The target is an I66 family serine proteinase inhibitor from Streptomycetaceae, possibly a single domain of the protein.

Target sequence: MESGFYKIYHGGNLVGRRLNETPDLKPKAICNKTEDPDAVWVVEALSNGRYNLYAKGTPVSVPGEIDKRYPDMDLRCGNVEALIIERVDVMEWKLAPVNGKDDTYLITTGLGYEWMVPEPGKECEIMVMPLSGGETADTLFTFKPVPS

Starting minibinder sequence: MNLDVDPEKMTKEELVELAKEYIKDMKEMGGNNVAKIYRKRLKKALKEGDDKQIKLTMKDAQAFMIHKLLNQ

Backbone model:
Amino acid sequence: MESGFYKIYHGGNLVGRRLNETPDLKPKAICNKTEDPDAVWVVEALSNGRYNLYAKGTPVSVPGEIDKRYPDMDLRCGNVEALIIERVDVMEWKLAPVNGKDDTYLITTGLGYEWMVPEPGKECEIMVMPLSGGETADTLFTFKPVPS
Amino acid sequence: MNLDVDPEKMTKEELVELAKEYIKDMKEMGGNNVAKIYRKRLKKALKEGDDKQIKLTMKDAQAFMIHKLLNQ
């Protein structure tokens, strides 16, 4: 995947930050079925084959706890959030292609820790969970390039 | 660098002039790939006179530059 502007979809619904957010500087949720028609992402391809994802200019991460089963690995669970002012190492996402599905990916930290939509077809906050990878529709995201 | 203004509340002339400043500011961020992406988009929006795209791109670039400054 090339660096650039993209729209991200789950089941045909636009993924991104909410149209109306609180004005504070706390992390902002990433939602399935956002009402923001201008929800566009910057995808930055890294030299290590991973990606940074930016929603409305800020990097997206999971500020939750490290999975205690794998303490030496940076495997986190919880809500996917845009970090407005937080000093962090930006999460380096893996975009794993799905066989037989064009422009469709698992968004993962590895070892089956994947973006998933808890309530498909509905507006909801997206989470990273330790799921079995692959073919479930609630973990599949479509990236569509937006012309620069 | 003027990052404390709201592009949604600016006149077209103010927006165009601020956009030119942001292009310069992002160029001075060196080889940052995301800065290059936003700069390219903003230059194109200015050339085409696409006011909606200027505004949207500036808001996102503003947020990006603020985040980078706070995390130097």

Every structure and binding effect described here is a computed prediction, and none has been measured.

The first mutant, K52L, is predicted to be strongly deleterious. In the starting design, which serves as the parent sequence, K52 on binder helix 3 forms a salt bridge with D38 in a target loop. Leucine has no charge to offer that carboxylate, and the mutant cannot be placed reliably on the target. The lost pairing may contribute, and lysine stays.

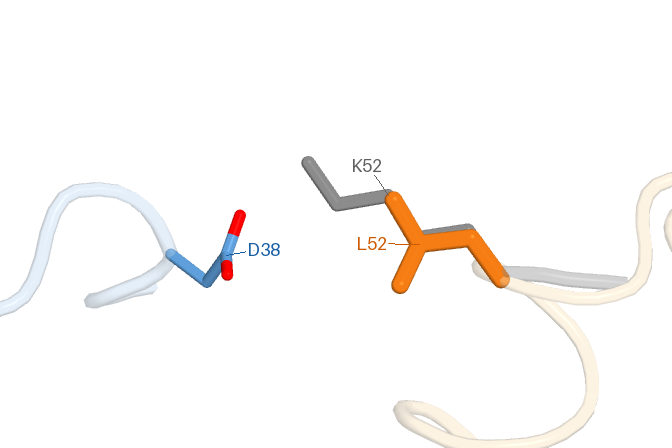
K52L near target D38, with the mutant laid onto the parent's pose and the old side chain in gray, the new one in orange and target residues in blue. Dashes in these pictures mark polar contacts in a single prediction; the discussion ignores those that don't recur across predictions.

L56Q is predicted to be neutral. The binder's L56, one turn further along helix 3, rests against target D38, whereas glutamine finds no lasting partner. Elsewhere, binder A63 gains contact with target G57, and binder N71 loses its hydrogen bond to the backbone of target R87. The leucine contact seems dispensable, but with nothing gained overall, the parent sequence is kept.

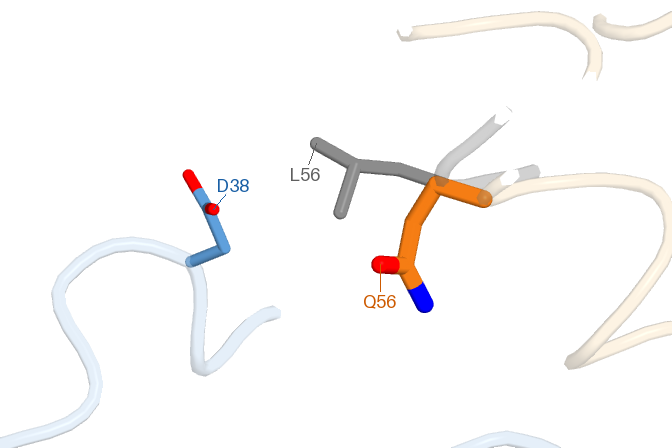
L56Q shown with target D38.

With N71D, predicted binding is weaker. N71, at the end of binder helix 3, lies against target R87 and hydrogen-bonds to its backbone. Aspartate trades that bond for a salt bridge with the same arginine, while binder H67 picks up target T58. An exposed charge pair may be worth less than the backbone bond it replaces, so apparent charge complementarity is no guarantee of a gain. The substitution is dropped.

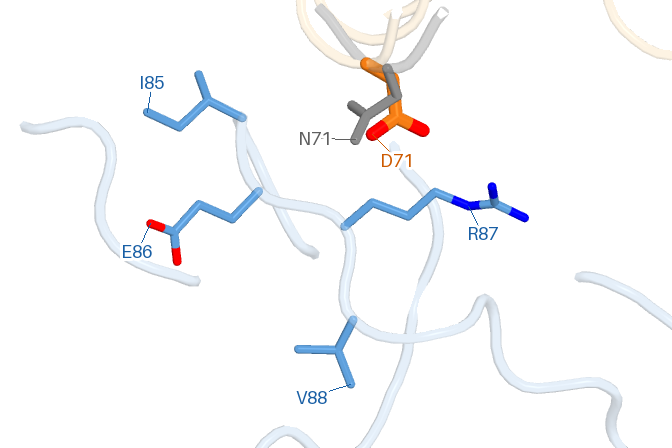
N71D beside target I85, E86, R87 and V88.

I37T is expected to be a much weaker binder. From binder helix 2, I37 covers target S3, G4, F5 and V42, a largely nonpolar patch. Threonine keeps the branched shape but is shorter and carries a hydroxyl, and no dependable binding arrangement emerges for it. The patch probably needs the larger hydrocarbon surface of isoleucine, which is retained.

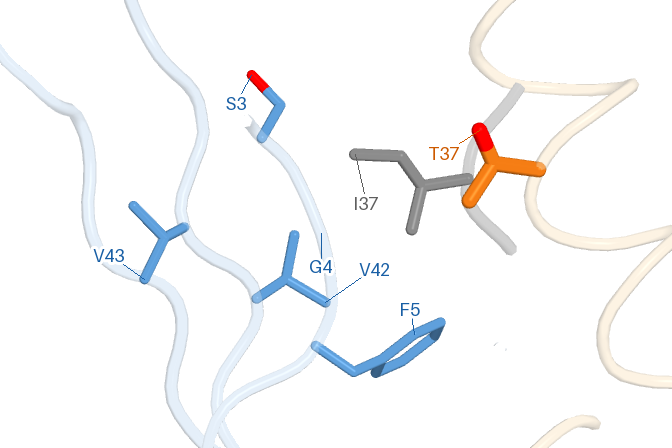
I37T laid onto the parent's pose, with target S3, G4, F5, V42 and V43.

V34T+L56K is a far poorer predicted binder. In the parent sequence, V34 on helix 2 nestles against target V42, E44 and Y54, and binder L56 touches target D38. The mutant's placement is too uncertain to yield new contacts. Since binder position 56 tolerates glutamine, a hydroxyl at the mostly nonpolar site of V34 is a plausible cause, but the effect of the lysine cannot be separated from it. Neither substitution is kept.

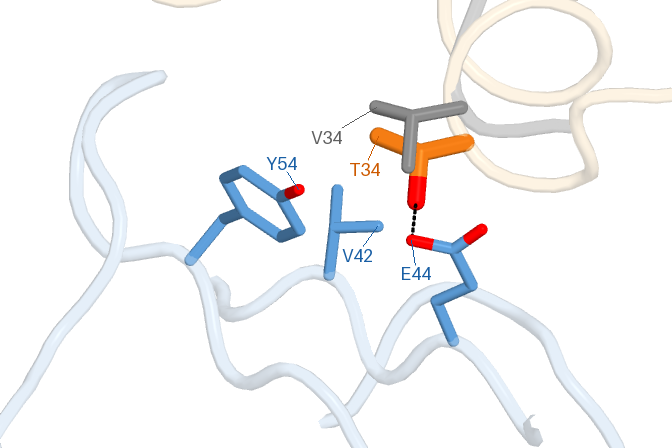
V34T with target V42, E44 and Y54.

K52E+N71S is predicted to be deleterious. Binder E52 loses the salt bridge to target D38, as expected for like charges, and binder S71 moves from target R87 to E86, bonding to its backbone. Binder H67 gains a backbone bond to target I84, but binder R41 and K44 give up theirs to the target's C-terminal tail. Both substitutions are discarded. The penalty is smaller than for K52L, so a broken salt bridge alone does not explain that earlier result.

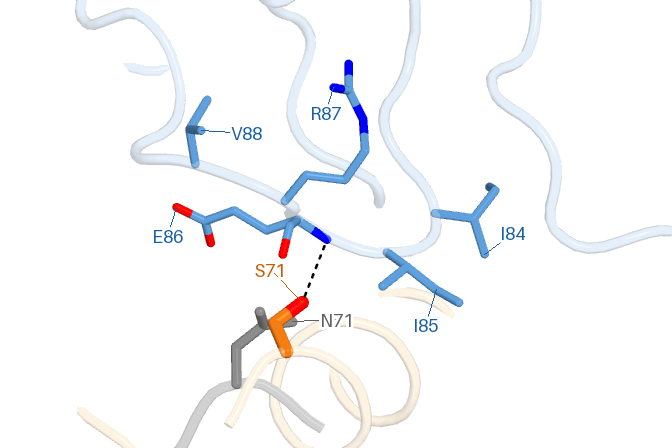
N71S with target I84, I85, E86, R87 and V88.

For D60S, predicted binding is much weaker. D60 on binder helix 3 lies against target K56, where its negative charge is plausibly welcome. The mutant docks in a different way, with S60 touching target P130. A side chain this small may do too little to hold the original arrangement, and the parent sequence stands.

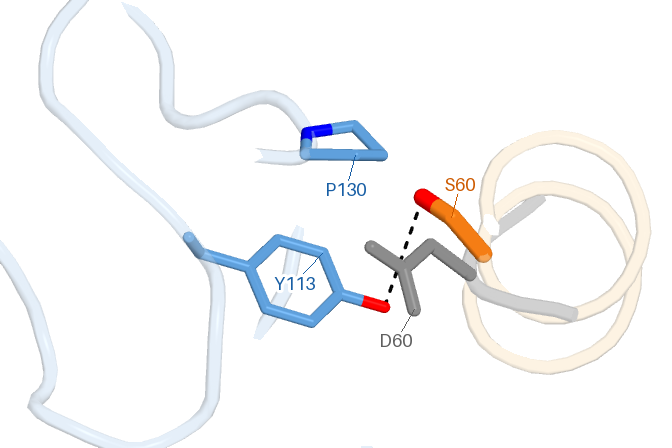
D60S with target Y113 and P130, the parent binder being laid onto the mutant's pose.

Y38Q is predicted to be highly deleterious. The binder's Y38, on helix 2, sets its ring against target F5 and V42 and hydrogen-bonds to the backbone of target G57. Glutamine can form hydrogen bonds but lacks a broad aromatic face, and the mutant has no convincing bound structure. The ring is likely to be important on this hydrophobic surface, so tyrosine remains.

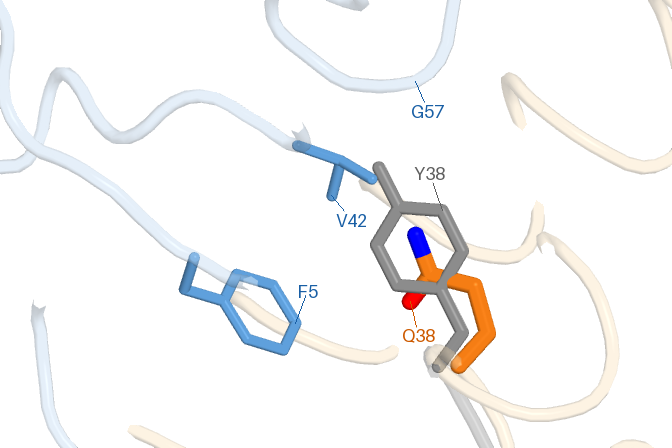
Y38Q laid onto the parent's pose, with target F5, V42 and G57.

V34L is expected to be a far weaker binder. Leucine preserves the valine's contacts with target V42 and Y54 but loses E44. At the end of helix 3, binder N71 leaves target R87 for the backbone of I84, and binder H67 adds contact with target E86. Even a conservative enlargement seems to disturb how the binder sits, which suggests that shape matters here as well as hydrophobicity. Valine is kept.

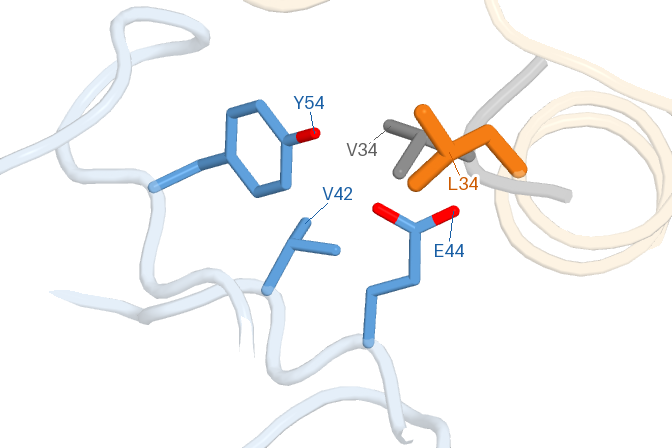
V34L among target V42, E44 and Y54.

Predicted binding is also much weaker for R41E+N71W. On binder helix 2, R41 touches target F5 and S148 and donates a hydrogen bond to the backbone of P147. Glutamate, which cannot donate that bond, keeps only F5. Binder W71 abandons target R87 for I85 and E86, bonding to the E86 backbone. An acid near the target's C-terminus may be unfavorable, though the bulky tryptophan could also be responsible. The pair is set aside.

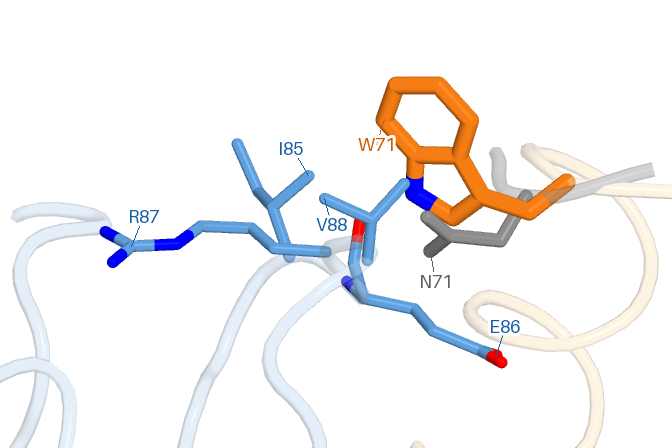
N71W alongside target I85, E86, R87 and V88.

N33S is predicted to be strongly beneficial. The binder's N33, on helix 2, simply leans against E44 in a target strand, whereas serine forms a hydrogen bond with it. A short side chain bearing a hydroxyl appears to meet the carboxylate at a suitable distance, with little flexibility to lose on binding. This mutant becomes the parent sequence.

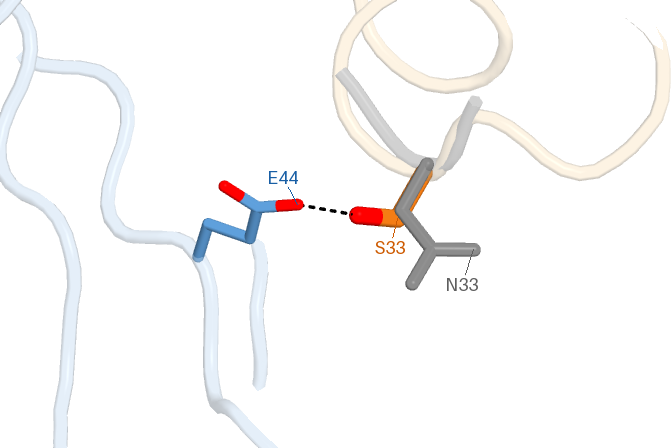
N33S next to target E44.

K52L+D60T is a much poorer predicted binder than the new parent sequence. It replaces the binder residues that meet target D38 and K56, removing a charge from each, and the position of the binder on the target becomes uncertain. K52L was already very costly alone in the starting design, so little can be concluded about threonine. Neither is carried forward.

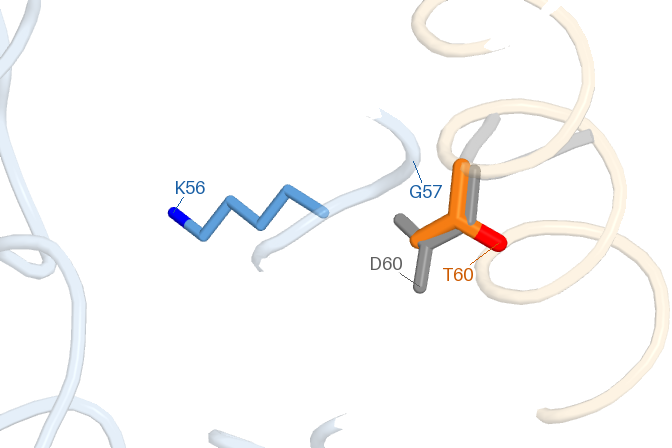
D60T laid onto the parent's pose, with target K56 and G57.

With H67K, predicted binding is far weaker. H67 on binder helix 3 sits against target P59 and I85 and hydrogen-bonds to the backbone of L83 and E86. Lysine keeps these bonds and the proline contact but loses I85, while binder N71 lets go of target R87. Hydrogen bonds therefore seem insufficient at this site, where a flat ring may fit better than a flexible, charged chain. Lysine is not adopted.

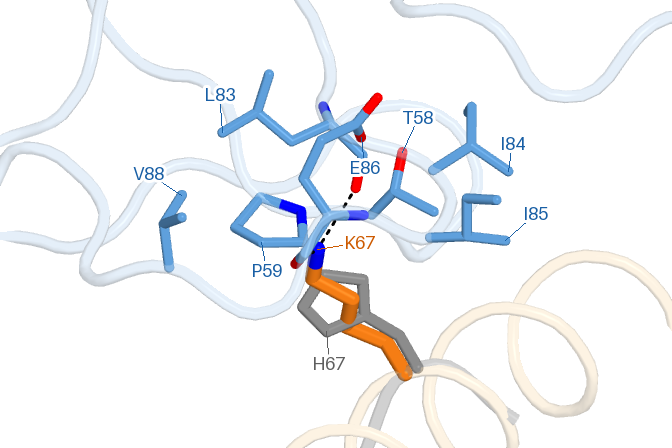
H67K with target T58, P59, L83, I84, I85, E86 and V88.

L56F is expected to be a much weaker binder. Like leucine, phenylalanine touches target D38, and it also reaches target V40. However, binder K52 loses its salt bridge to D38, binder R41 loses target S148, and binder H67 shifts from target I85 to E86, which binder N71 also engages. The ring may crowd this edge of the interface, so a local gain comes at the expense of its neighbors. Leucine stays.

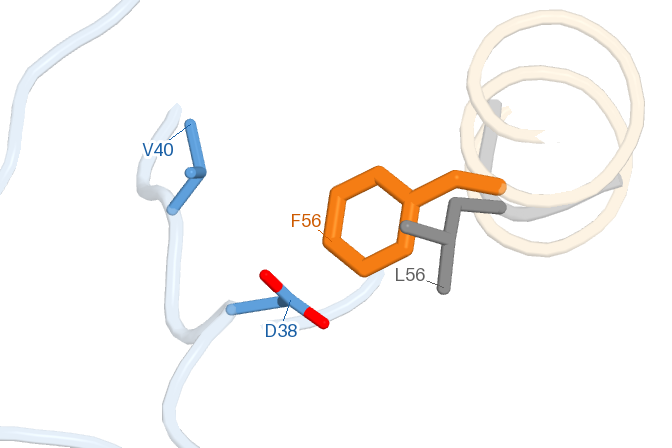
L56F against target D38 and V40.

H67Y is a better predicted binder. Tyrosine gives up the histidine's backbone hydrogen bonds but spreads across target T58, P59, L83, I84 and I85. Taken with the lysine result, this suggests that these largely nonpolar residues reward broad ring contact more than polar bonding. H67Y joins N33S in the parent sequence.

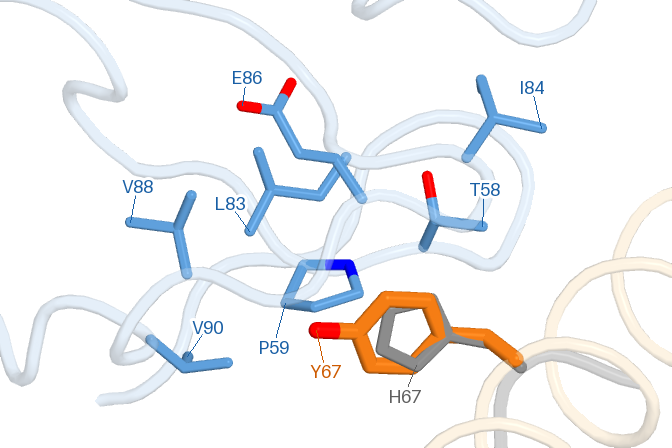
H67Y with target T58, P59, L83, I84, E86, V88 and V90.

K40R+D60L is predicted to be strongly deleterious. Neither lysine nor arginine at binder position 40, on helix 2, holds a stable target contact. Binder L60 reaches target F5 and V40 but loses the aspartate's contact with target K56. Binder R41 gains a backbone bond to target V146, while the K52 salt bridge disappears and binder Y67 loses target L83. The branched leucine may fit awkwardly, although its effect is not isolated from that of the arginine. The parent sequence is unchanged.

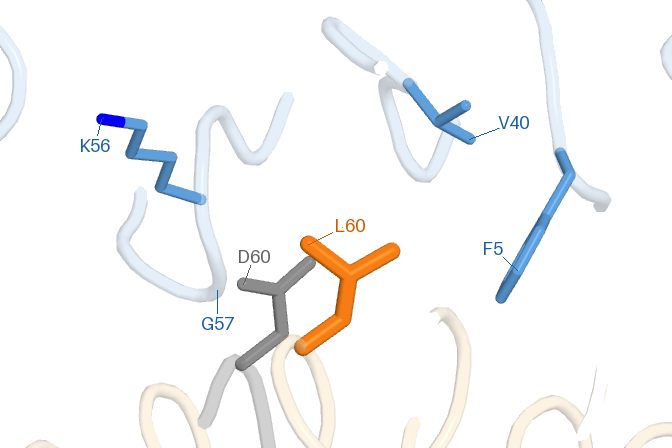
D60L with target F5, V40, K56 and G57.

R41Q leaves predicted binding about the same. Glutamine maintains the contact with target F5 and hydrogen-bonds to the backbone of V146 instead of P147. Nearby, binder K44 slides from target S148 to P147 and binder I37 and T57 gain contacts, while Y67 loses target L83. A neutral hydrogen-bond donor apparently serves as well as a positive one here. The parent sequence keeps arginine at this step.

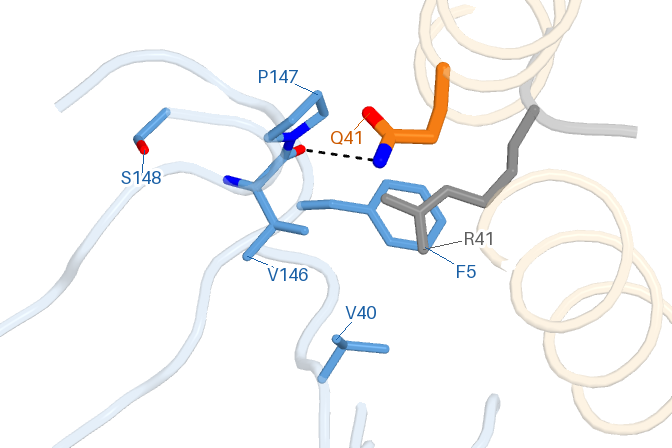
R41Q with target F5, V40, V146, P147 and S148.

T57I is expected to be a weaker binder. Neither side chain at this position on binder helix 3 makes persistent contact with the target, so the effect is presumably indirect. Binder K40, K44 and D60 gain contacts, but S33 loses its hydrogen bond to target E44, F64 loses target G57, and Y67 loses target I84. The contacts do not reveal why the interface shifts. Threonine is retained.

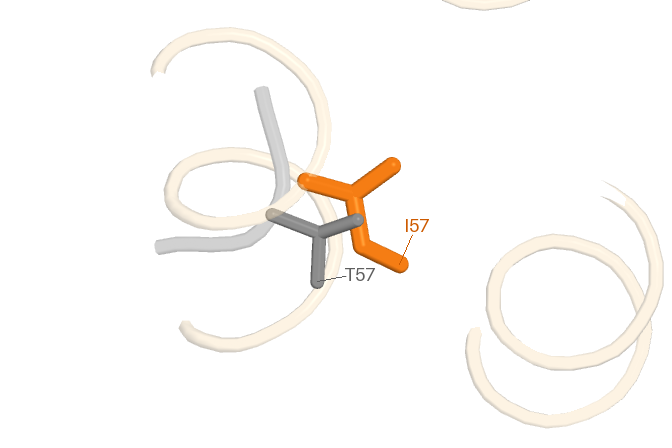
T57I, with no target residue near enough to be drawn.

R41Q+D60M is predicted to be beneficial. Binder Q41 again touches target F5 and bonds to the V146 backbone. Binder M60 keeps the aspartate's contact with target K56 and extends to target F5 and V40, which binder L56 now touches too. Because R41Q alone is neutral in the same parent sequence, the gain points to methionine, at least alongside Q41. Its long, unbranched chain can probably reach the hydrophobic patch without leaving K56, which leucine did not manage. Both substitutions are carried forward.

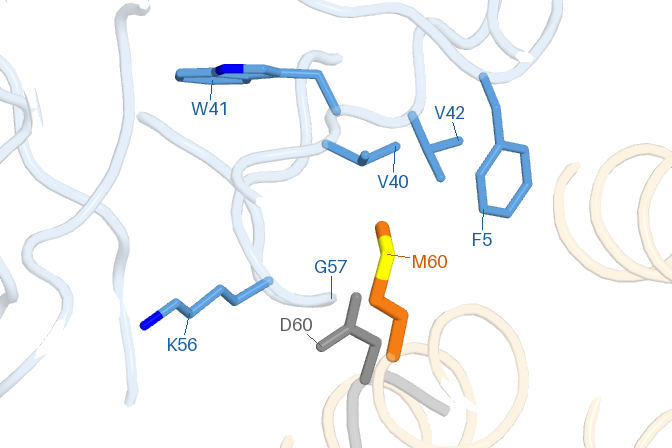
D60M with target F5, V40, W41, V42, K56 and G57.

The best design overall is N33S+R41Q+D60M+H67Y. It is expected to be a much stronger binder than the starting design, and its interface is modelled with confidence.

Final sequence: MNLDVDPEKMTKEELVELAKEYIKDMKEMGGNSVAKIYRKQLKKALKEGDDKQIKLTMKMAQAFMIYKLLNQ

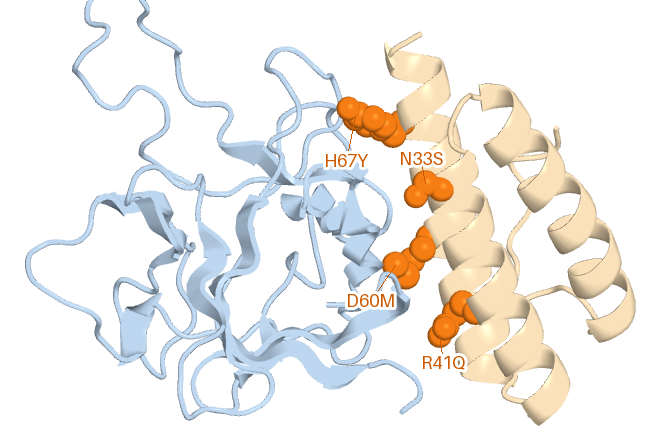
The whole final complex, with the target in pale blue, the binder in pale orange and the side chains that differ from the start as orange spheres.

The predictions favor a binder that covers the target's F5, V42 and Y54 with closely fitted hydrophobic side chains. Binder V34, I37 and Y38 supply much of this cover, joined by F64, which was never varied. At binder position 60, a long, flexible methionine is favored for spanning target F5, V40 and K56. At position 67, the preference is for a large aromatic ring lying across target T58, P59, L83 and I84, and in the final model this tyrosine also hydrogen-bonds to target E86.

Around that core, the predictions favor a small hydroxyl at binder position 33 for target E44, lysine at 52 for target D38, and a donor such as glutamine or arginine at 41 for the backbone of the target's tail. Asparagine at binder position 71, beside the target loop that includes E86, is not bettered by any replacement tried.

The changes to avoid, on these predictions, are polar replacements at binder positions 37 and 38, extra bulk at 34 or 56, leucine at 52, isoleucine at 57, serine at 60, lysine at 67 and aspartate at 71. Added contacts tend to help predicted binding when the rest of the interface stays in place.